# Mutational analysis of a minibinder against a NuiA-like protein

The target is the sugar-non-specific nuclease inhibitor NuiA-like protein from Polyangiaceae.

Target sequence: MLGQKLEPLMQSIEEAAAGLLFPSESDFPIEAYRFGPEEPSPEVLVHARGLPLDTPVEQTTVASFFEGVVEGDDDTAGRFRALVDLLERELSDLRVYRVGKVDIEAFVLGRHPSGVWLGVTTKLVET

Starting binder sequence: SIPFIMKIASKMSLEELEIFYKTLRKLVQKLKKNPGILSEEEMKFLIRLNYKTMKLLFKRRGAQ

Predicted starting complex, target first:
């Protein structure tokens, strides 16, 4: 089964997410995100973002993170399903990290066959 | 207030909570497409309520 090369995949993710807003207590764009060759972890992410080492990081699943947006018969839910399908098809070991509290940076990351970790990022507000 | 409404929501059956959430979701979607019907503050209240209701529902589904 042929998968996409790294650069075309980044473009496909960007196109799948273009104009899509992830809803929480505020709406934020979803952006293609390349993390790099290092395996993500709470400590690595906090360091990469220049945040205090005690910044809360919560790990969850792709299914749990997207469950509120993939449900329904509207066009937006269909786009979220397509985005999730693309990520699951092209990447392995998908993980979701929620960094911070109240103002949260969310990172959906998986491993590309090239060894690079990538996916999408967005922001959440949870008061 | 949102804490009061969420207290009521927490006492709903799962079926009732699903209807409540789906109704809120549709309302928020319609109002987002028609900006200016509600004040910014009123819209923020509904968006927060919908989001907290969703989180409650999915937490309860996961506990099944």
């Amino acid at each position: 089964m042929l998968g996409q090369k790294l650069e075309p995949l980044m473009q496909s993710i960007e196109e799948a997410a273009a104009g899509l807003l992830f809803p929480s207590e505020s709406d934020f764009p979803i952006e293609a995100y390349r993390f790099g060759p290092e395996e993500p972890s709470p400590e690595v992410l906090v360091h990469a973002r220049g945040l205090p080492l005690d910044t809360p990081v919560e790990q969850t699943t792709v299914a749990s993170f997207f469950e509120g947006v993939v449900e329904g018969d509207d066009d937006t839910a269909g786009r979220f399903r397509a985005l999730v399908d693309l990520l699951e098809r092209e990447l392995s070991d998908l993980r979701v990290y929620r960094v911070g509290k109240v103002d949260i940076e969310a990172f959906v990351l998986g491993r590309h066959p090239s060894g690079v970790w990538l996916g999408v990022t967005t922001k959440l507000v949870e008061t | 207030s949102i804490p009061f409404i969420m207290k009521i929501a927490s006492k709903m059956s799962l079926e009732e909570l699903e209807i409540f959430y789906k109704t809120l979701r549709k309302l928020v979607q319609k109002l987002k497409k028609n900006p200016g019907i509600l004040s910014e503050e009123e819209m923020k209240f509904l968006i927060r309520l919908n989001y907290k209701t969703m989180k409650l529902l999915f937490k309860r589904r996961g506990a099944q």

All structures and effects on binding described here are computed predictions, and none has been measured.

1. The first variant introduces p.Tyr51Arg into the starting design, which is the baseline until a variant improves on it. Tyr51, in binder helix 3, rests against target Ser24, Glu25 and Glu126 and hydrogen-bonds to the last. Relative to the baseline, the predicted outcome is a large loss of binding. No reliable bound arrangement emerges, suggesting that a positive charge cannot replace the ring's fit, even among acidic neighbours.

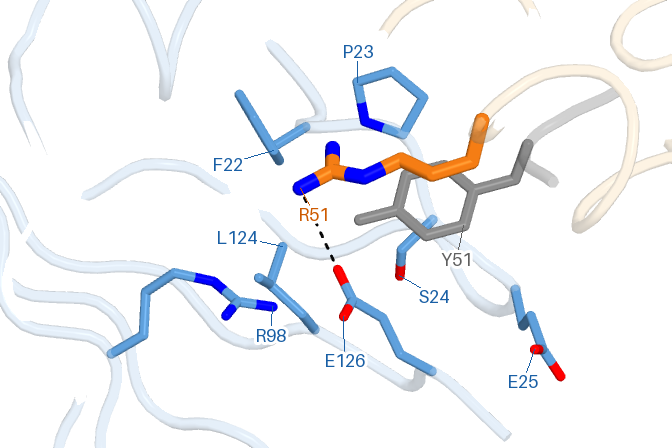
The p.Tyr51Arg site, with the old side chain gray, the new one orange and target residues, including Ser24, Glu25 and Glu126, blue. Each close-up shows one of several predicted models, with close polar atoms joined by dashes; the discussion ignores those that don't recur across predictions.

2. The mutation p.Phe58Tyr adds a hydroxyl to a helix 3 ring that lies against target loop residues Glu67, Gly68 and Glu71. It would seem to leave predicted affinity about where it was, and Phe58 stays. Tyrosine keeps these contacts and adds a hydrogen bond to Glu71, which perhaps only repays the cost of displacing water.

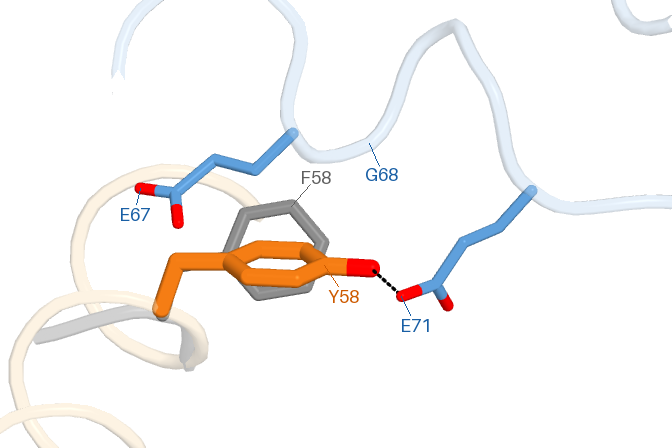
The p.Phe58Tyr site with target Glu67, Gly68 and Glu71.

3. In p.Tyr51Trp, a larger ring replaces the binder tyrosine that meets target Ser24, Glu25 and Glu126. With it in place, the binder is expected to bind worse than the baseline. Tryptophan retains the old contacts and reaches target Phe22, Pro23 and Leu124, while binder Tyr21 gains a hydrogen bond to the target's Gly68 backbone. These added contacts do not explain the loss, and Tyr51 is kept.

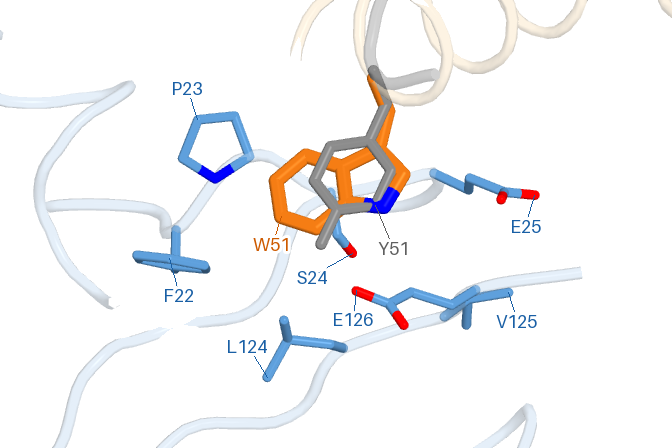
The p.Tyr51Trp site with target Phe22 to Glu25 and Leu124 to Glu126.

4. In binder helix 2, p.Gln29His replaces a glutamine that only grazes target Asp74. The computed binding outcome is essentially neutral, and the baseline stands. Histidine makes no lasting contact, so the original one probably contributes little.

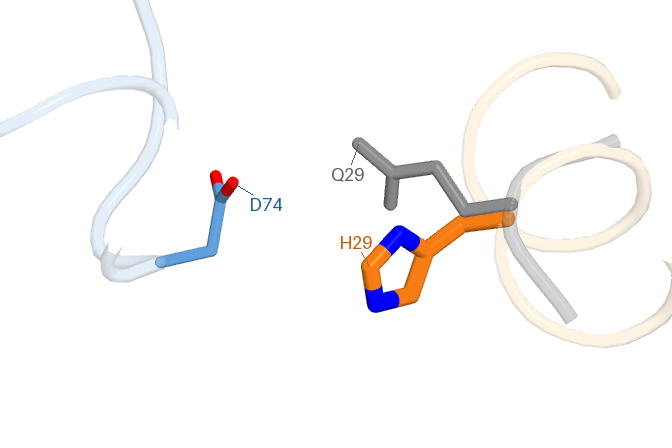
The p.Gln29His site with target Asp74.

5. The mutation p.Lys22Asn removes a helix 2 lysine that has no persistent target partner. It appears to lower predicted affinity and is not kept. The complex cannot be modelled with confidence, and direct contacts offer no explanation, although asparagine's poor helix-forming tendency may matter.

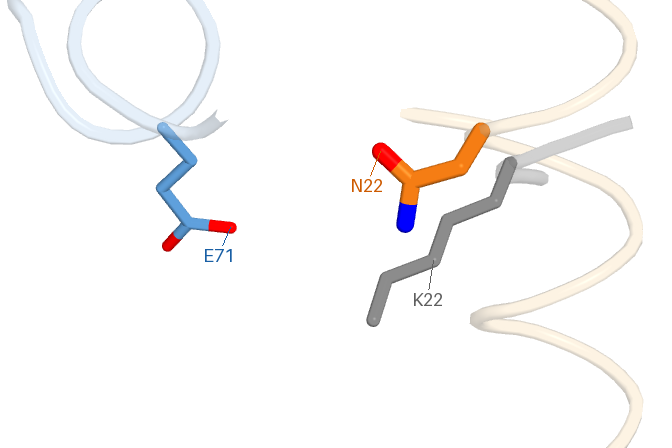
The p.Lys22Asn site with target Glu71.

6. The variant p.Arg25Ser shortens a helix 2 residue that brushes target Gly68, Glu71 and Gly72. This binder is predicted to bind less well, so Arg25 remains. Its placement on the target is uncertain, possibly because serine has neither the reach nor the charge to engage this acidic loop.

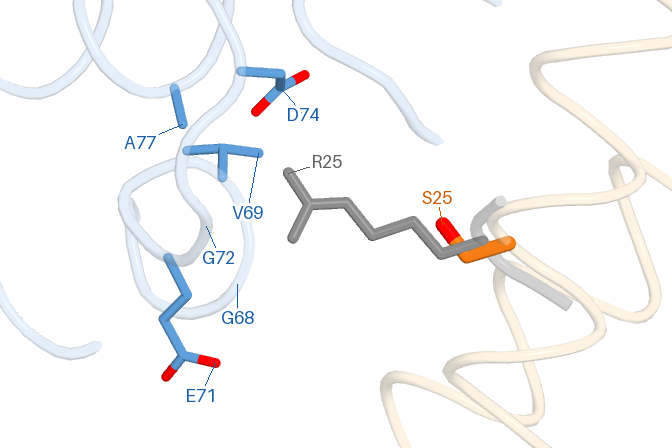
The p.Arg25Ser site with target residues including Gly68, Glu71, Gly72 and Asp74.

7. With p.Tyr21Gly, helix 2 gives up a ring in marginal contact with target Gly68. Against the baseline, the modelled result is a large loss of binding, and the mutation is discarded. No dependable complex is found. So light a contact hardly accounts for this; the ring may support the binder's fold, and glycine may loosen the helix.

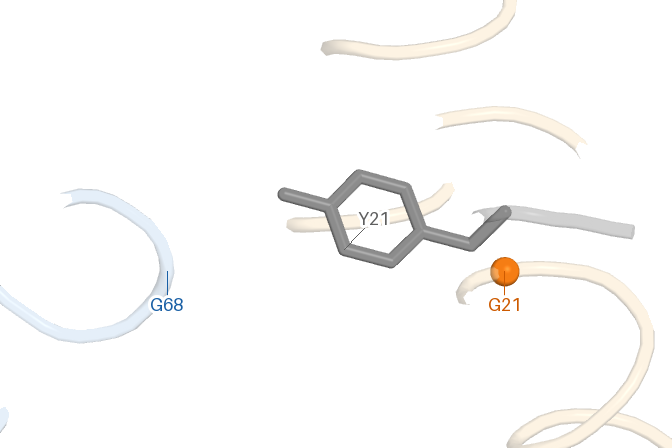
The p.Tyr21Gly site with target Gly68.

8. The mutation p.Lys22His returns to the helix 2 lysine that lacks a stable target contact. Predicted affinity seems to stay about level, and the baseline is retained. Histidine just reaches target Glu71. Since it is mostly uncharged, the earlier result with asparagine probably reflects something other than lost charge.

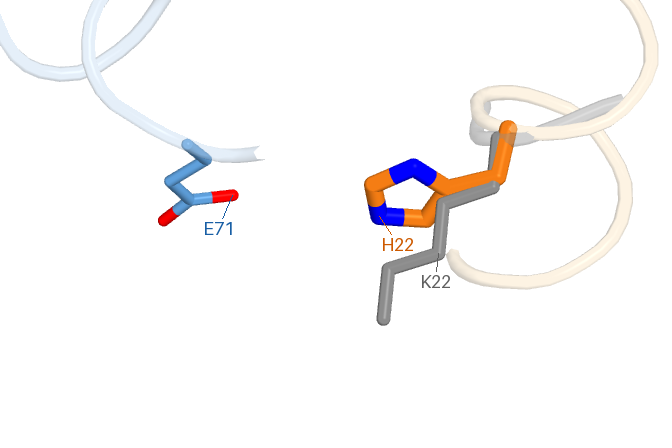
The p.Lys22His site with target Glu71.

9. In helix 3, p.Arg48Asn replaces an arginine that lies along target Glu25 and forms a salt bridge with it. The variant is expected to bind more weakly and is set aside. The binder docks differently, with Asn48 grazing target Ala63, which suggests that a long, positive side chain helps to position the helix.

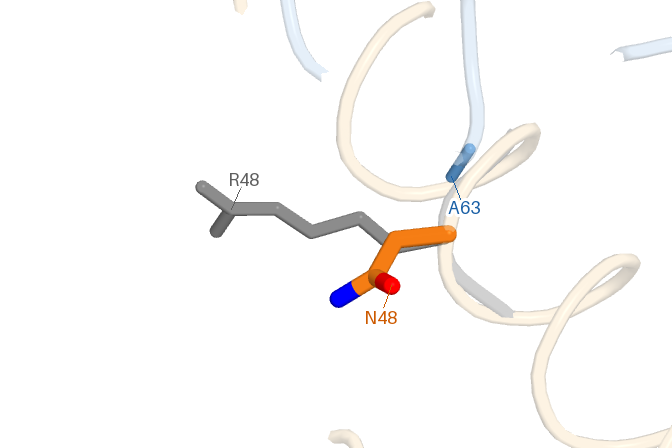
The p.Arg48Asn site with target Ala63, the old binder superimposed on the new pose.

10. The variant p.Arg25Tyr puts a ring where the binder's arginine lightly meets target Gly68, Glu71 and Gly72. The predicted effect on binding is a loss, leaving the baseline unchanged. Tyrosine hydrogen-bonds to target Asp74 but, like serine, lacks the positive charge that this loop appears to prefer.

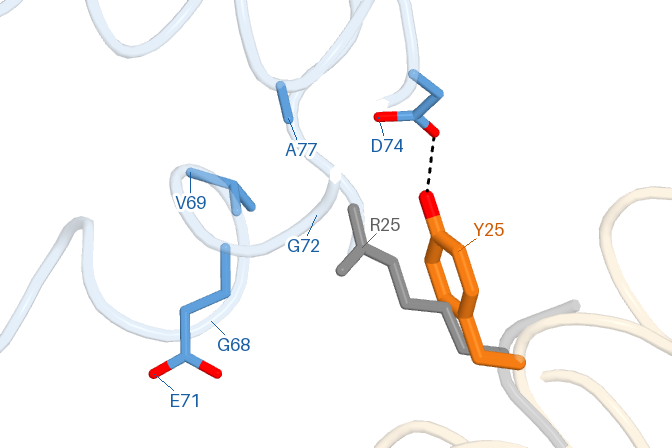
The p.Arg25Tyr site with target residues including Gly68, Glu71, Gly72 and Asp74.

11. The mutation p.Lys32Gln neutralises a helix 2 lysine that forms a salt bridge with Asp27, on a target strand. It would seem to leave computed affinity far lower, and it is rejected. No well-defined binding mode remains, consistent with the charge pair acting as an anchor that a neutral amide cannot supply.

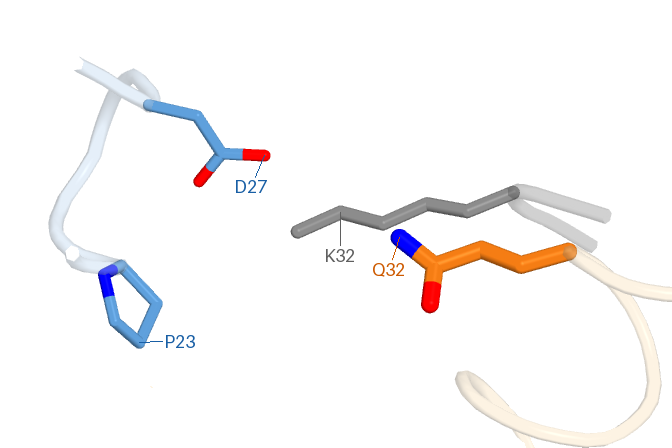
The p.Lys32Gln site with target Pro23 and Asp27.

12. In helix 3, p.Ile47Lys replaces a hydrophobic residue resting on target Glu25. With lysine in place, the binder is predicted to bind better, and this variant becomes the baseline. Lys47 forms a salt bridge with target Asp27, while binder Tyr21 and Gln29 gain hydrogen bonds to the target's Gly68 backbone and Asp74, respectively. A flexible cation probably suits this acidic patch better than isoleucine, and the distant gains may reflect a small shift in seating.

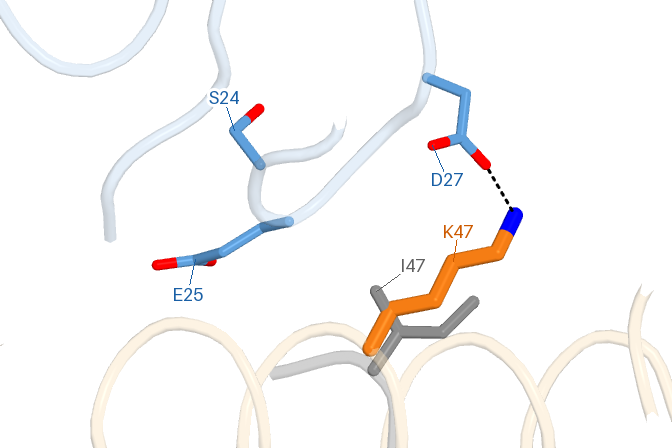
The p.Ile47Lys site with target Ser24, Glu25 and Asp27.

13. The mutation p.Arg25Lys exchanges one cation for another in helix 2. In the current baseline, Arg25 hydrogen-bonds to the backbone of target Glu71 and forms a salt bridge with target Asp74. The predicted binding outcome is a gain, and the mutation is carried forward. Lys25 bonds to the backbones of target Gly68 and Glu71, while both the salt bridge and binder Gln29's bond to Asp74 disappear. The compact ammonium group may fit between the loop's carbonyl oxygens better than arginine's broad tip.

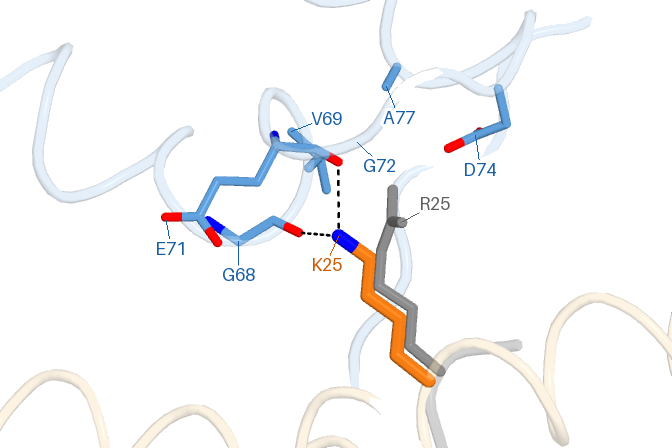
The p.Arg25Lys site with target residues including Gly68, Glu71 and Asp74.

14. The variant p.Met54Phe alters a helix 3 residue that sits against target Gly68. Modelled affinity appears to fall far below the baseline, so Met54 stays. Phenylalanine touches target Glu67 as well as Gly68, and the contacts alone do not explain the drop. A rigid ring may fit this close approach to the backbone less readily than pliable methionine.

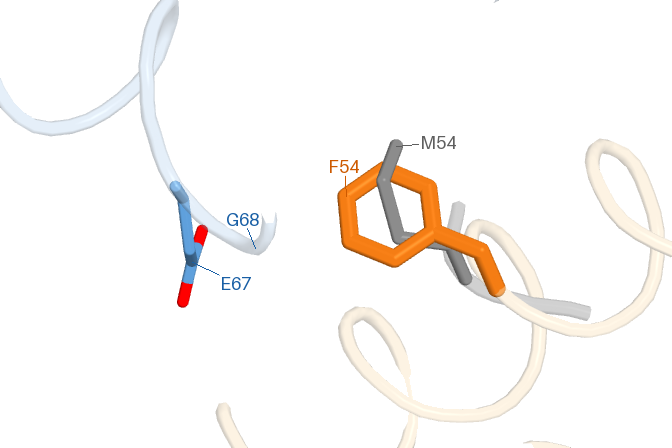
The p.Met54Phe site with target Glu67 and Gly68.

15. Near the end of helix 3, p.Arg61His replaces an arginine that forms a salt bridge with target Glu71. The resulting binder is expected to bind worse and is not retained. Histidine has no consistent partner, probably being too short and too rarely charged to maintain the pairing.

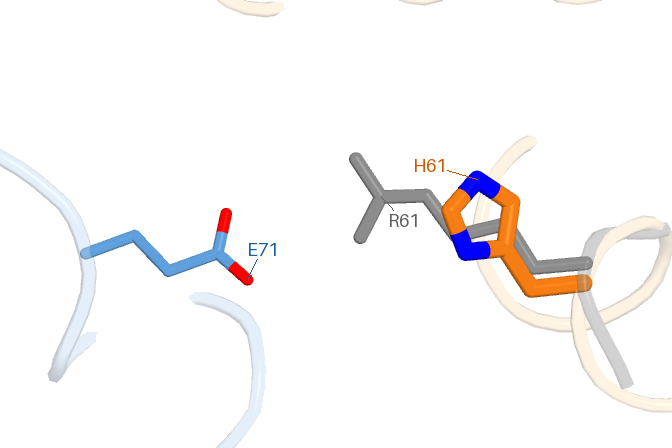
The p.Arg61His site with target Glu71.

16. The mutation p.Gly62Arg adds a side chain at a helix 3 position with no sustained target contact. The computed outcome is a gain in binding, and Arg62 joins the baseline. It forms a salt bridge with target Glu67, and binder Lys55 no longer lies close to the like charge of target Arg98. The new pairing, reduced repulsion and a steadier helix could each contribute.

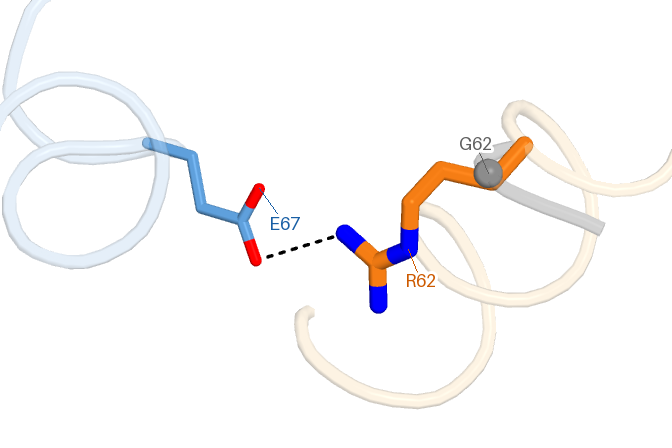
The p.Gly62Arg site with target Glu67.

17. The mutation p.Arg48Asn recurs on the updated baseline, where binder Arg48 lies against target Glu25, forms a salt bridge with it and hydrogen-bonds to target Thr127. It would seem to leave predicted affinity much lower and is again discarded. Asparagine still touches Glu25 but makes neither polar interaction, presumably for want of length and charge.

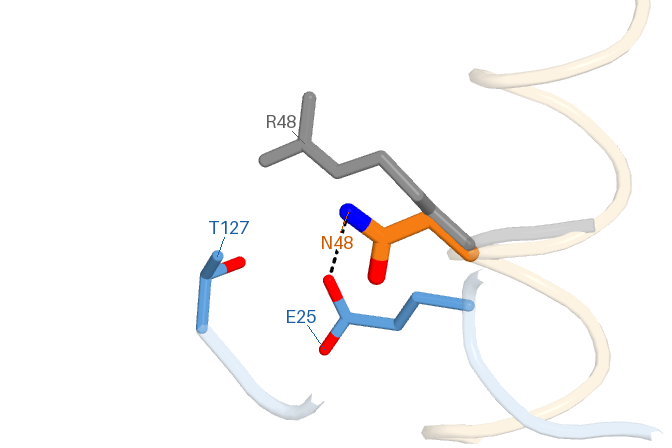
The p.Arg48Asn site with target Glu25 and Thr127.

18. In p.Arg48Lys, lysine replaces the same binder arginine, the partner of target Glu25 and Thr127. This variant is predicted to bind about as well as the baseline, which keeps Arg48. Lysine preserves the packing against Glu25 and the hydrogen bond to Thr127 without the salt bridge. Taken with the asparagine variants, this suggests that reach and positive charge matter more than that particular bridge.

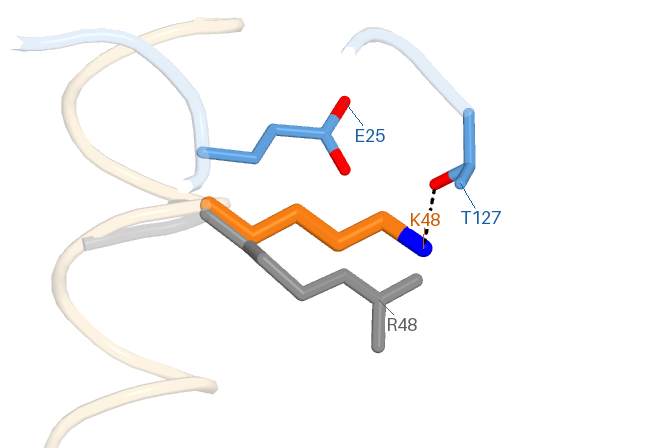
The p.Arg48Lys site with target Glu25 and Thr127.

19. The variant p.Lys52Thr changes a helix 3 lysine that forms a salt bridge with target Glu25 and hydrogen-bonds to the backbone of target Thr127. Compared with the baseline, the predicted binding outcome is a loss, and Lys52 stays. Threonine holds no regular contact, probably because it is short and neutral. Binder Phe58 gains packing against target Glu71, which apparently does not compensate.

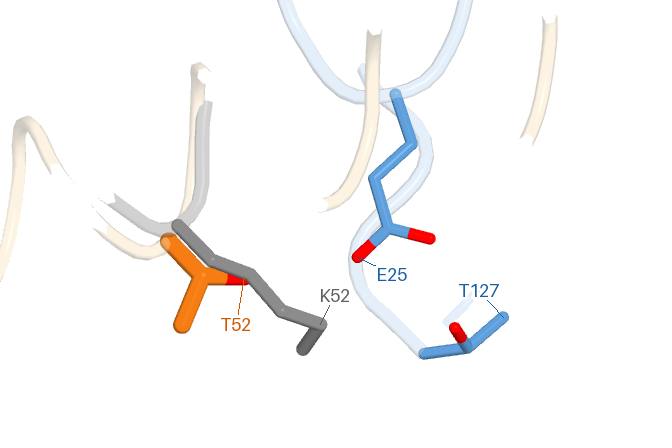
The p.Lys52Thr site with target Glu25 and Thr127.

The best design overall combines p.Ile47Lys, p.Arg25Lys and p.Gly62Arg. It is predicted to bind far better than the starting design, and its interface is modelled with confidence.

Final binder sequence: SIPFIMKIASKMSLEELEIFYKTLKKLVQKLKKNPGILSEEEMKFLKRLNYKTMKLLFKRRRAQ

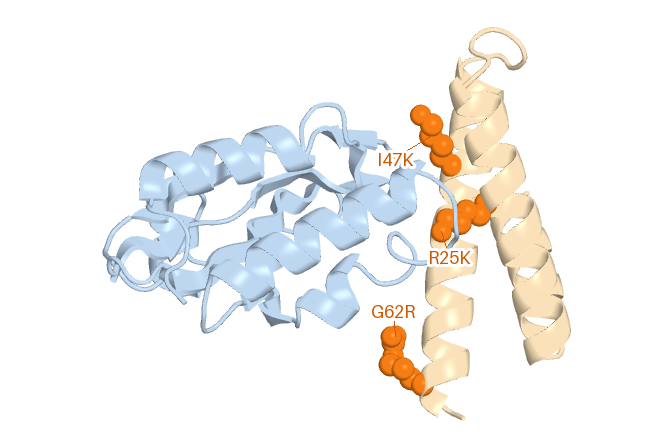
The whole final complex, with the target pale blue, the binder pale orange and the side chains that differ from the start as orange spheres.

The predictions favor long, positively charged side chains facing this target's acidic residues. On one side of the site, binder Lys32 and Lys47 pair with target Asp27, and binder Arg48 and Lys52 engage target Glu25 and Thr127, with lysine serving about equally at position 48. On the other, binder Arg61 and Arg62 pair with target Glu71 and Glu67, respectively. Lysine is preferred to arginine at binder position 25, where it bonds to the target's loop backbone.

Between these charges, the predictions favor tyrosine at binder position 51, flexible methionine at 54 and either phenylalanine or tyrosine at 58. They disfavor short or neutral replacements for the interface cations, arginine or tryptophan at 51 and phenylalanine at 54, even where a larger ring touches more of the target. They also argue against glycine at binder position 21 and asparagine at 22, where the original residues make little direct contact but may help to hold helix 2 in shape.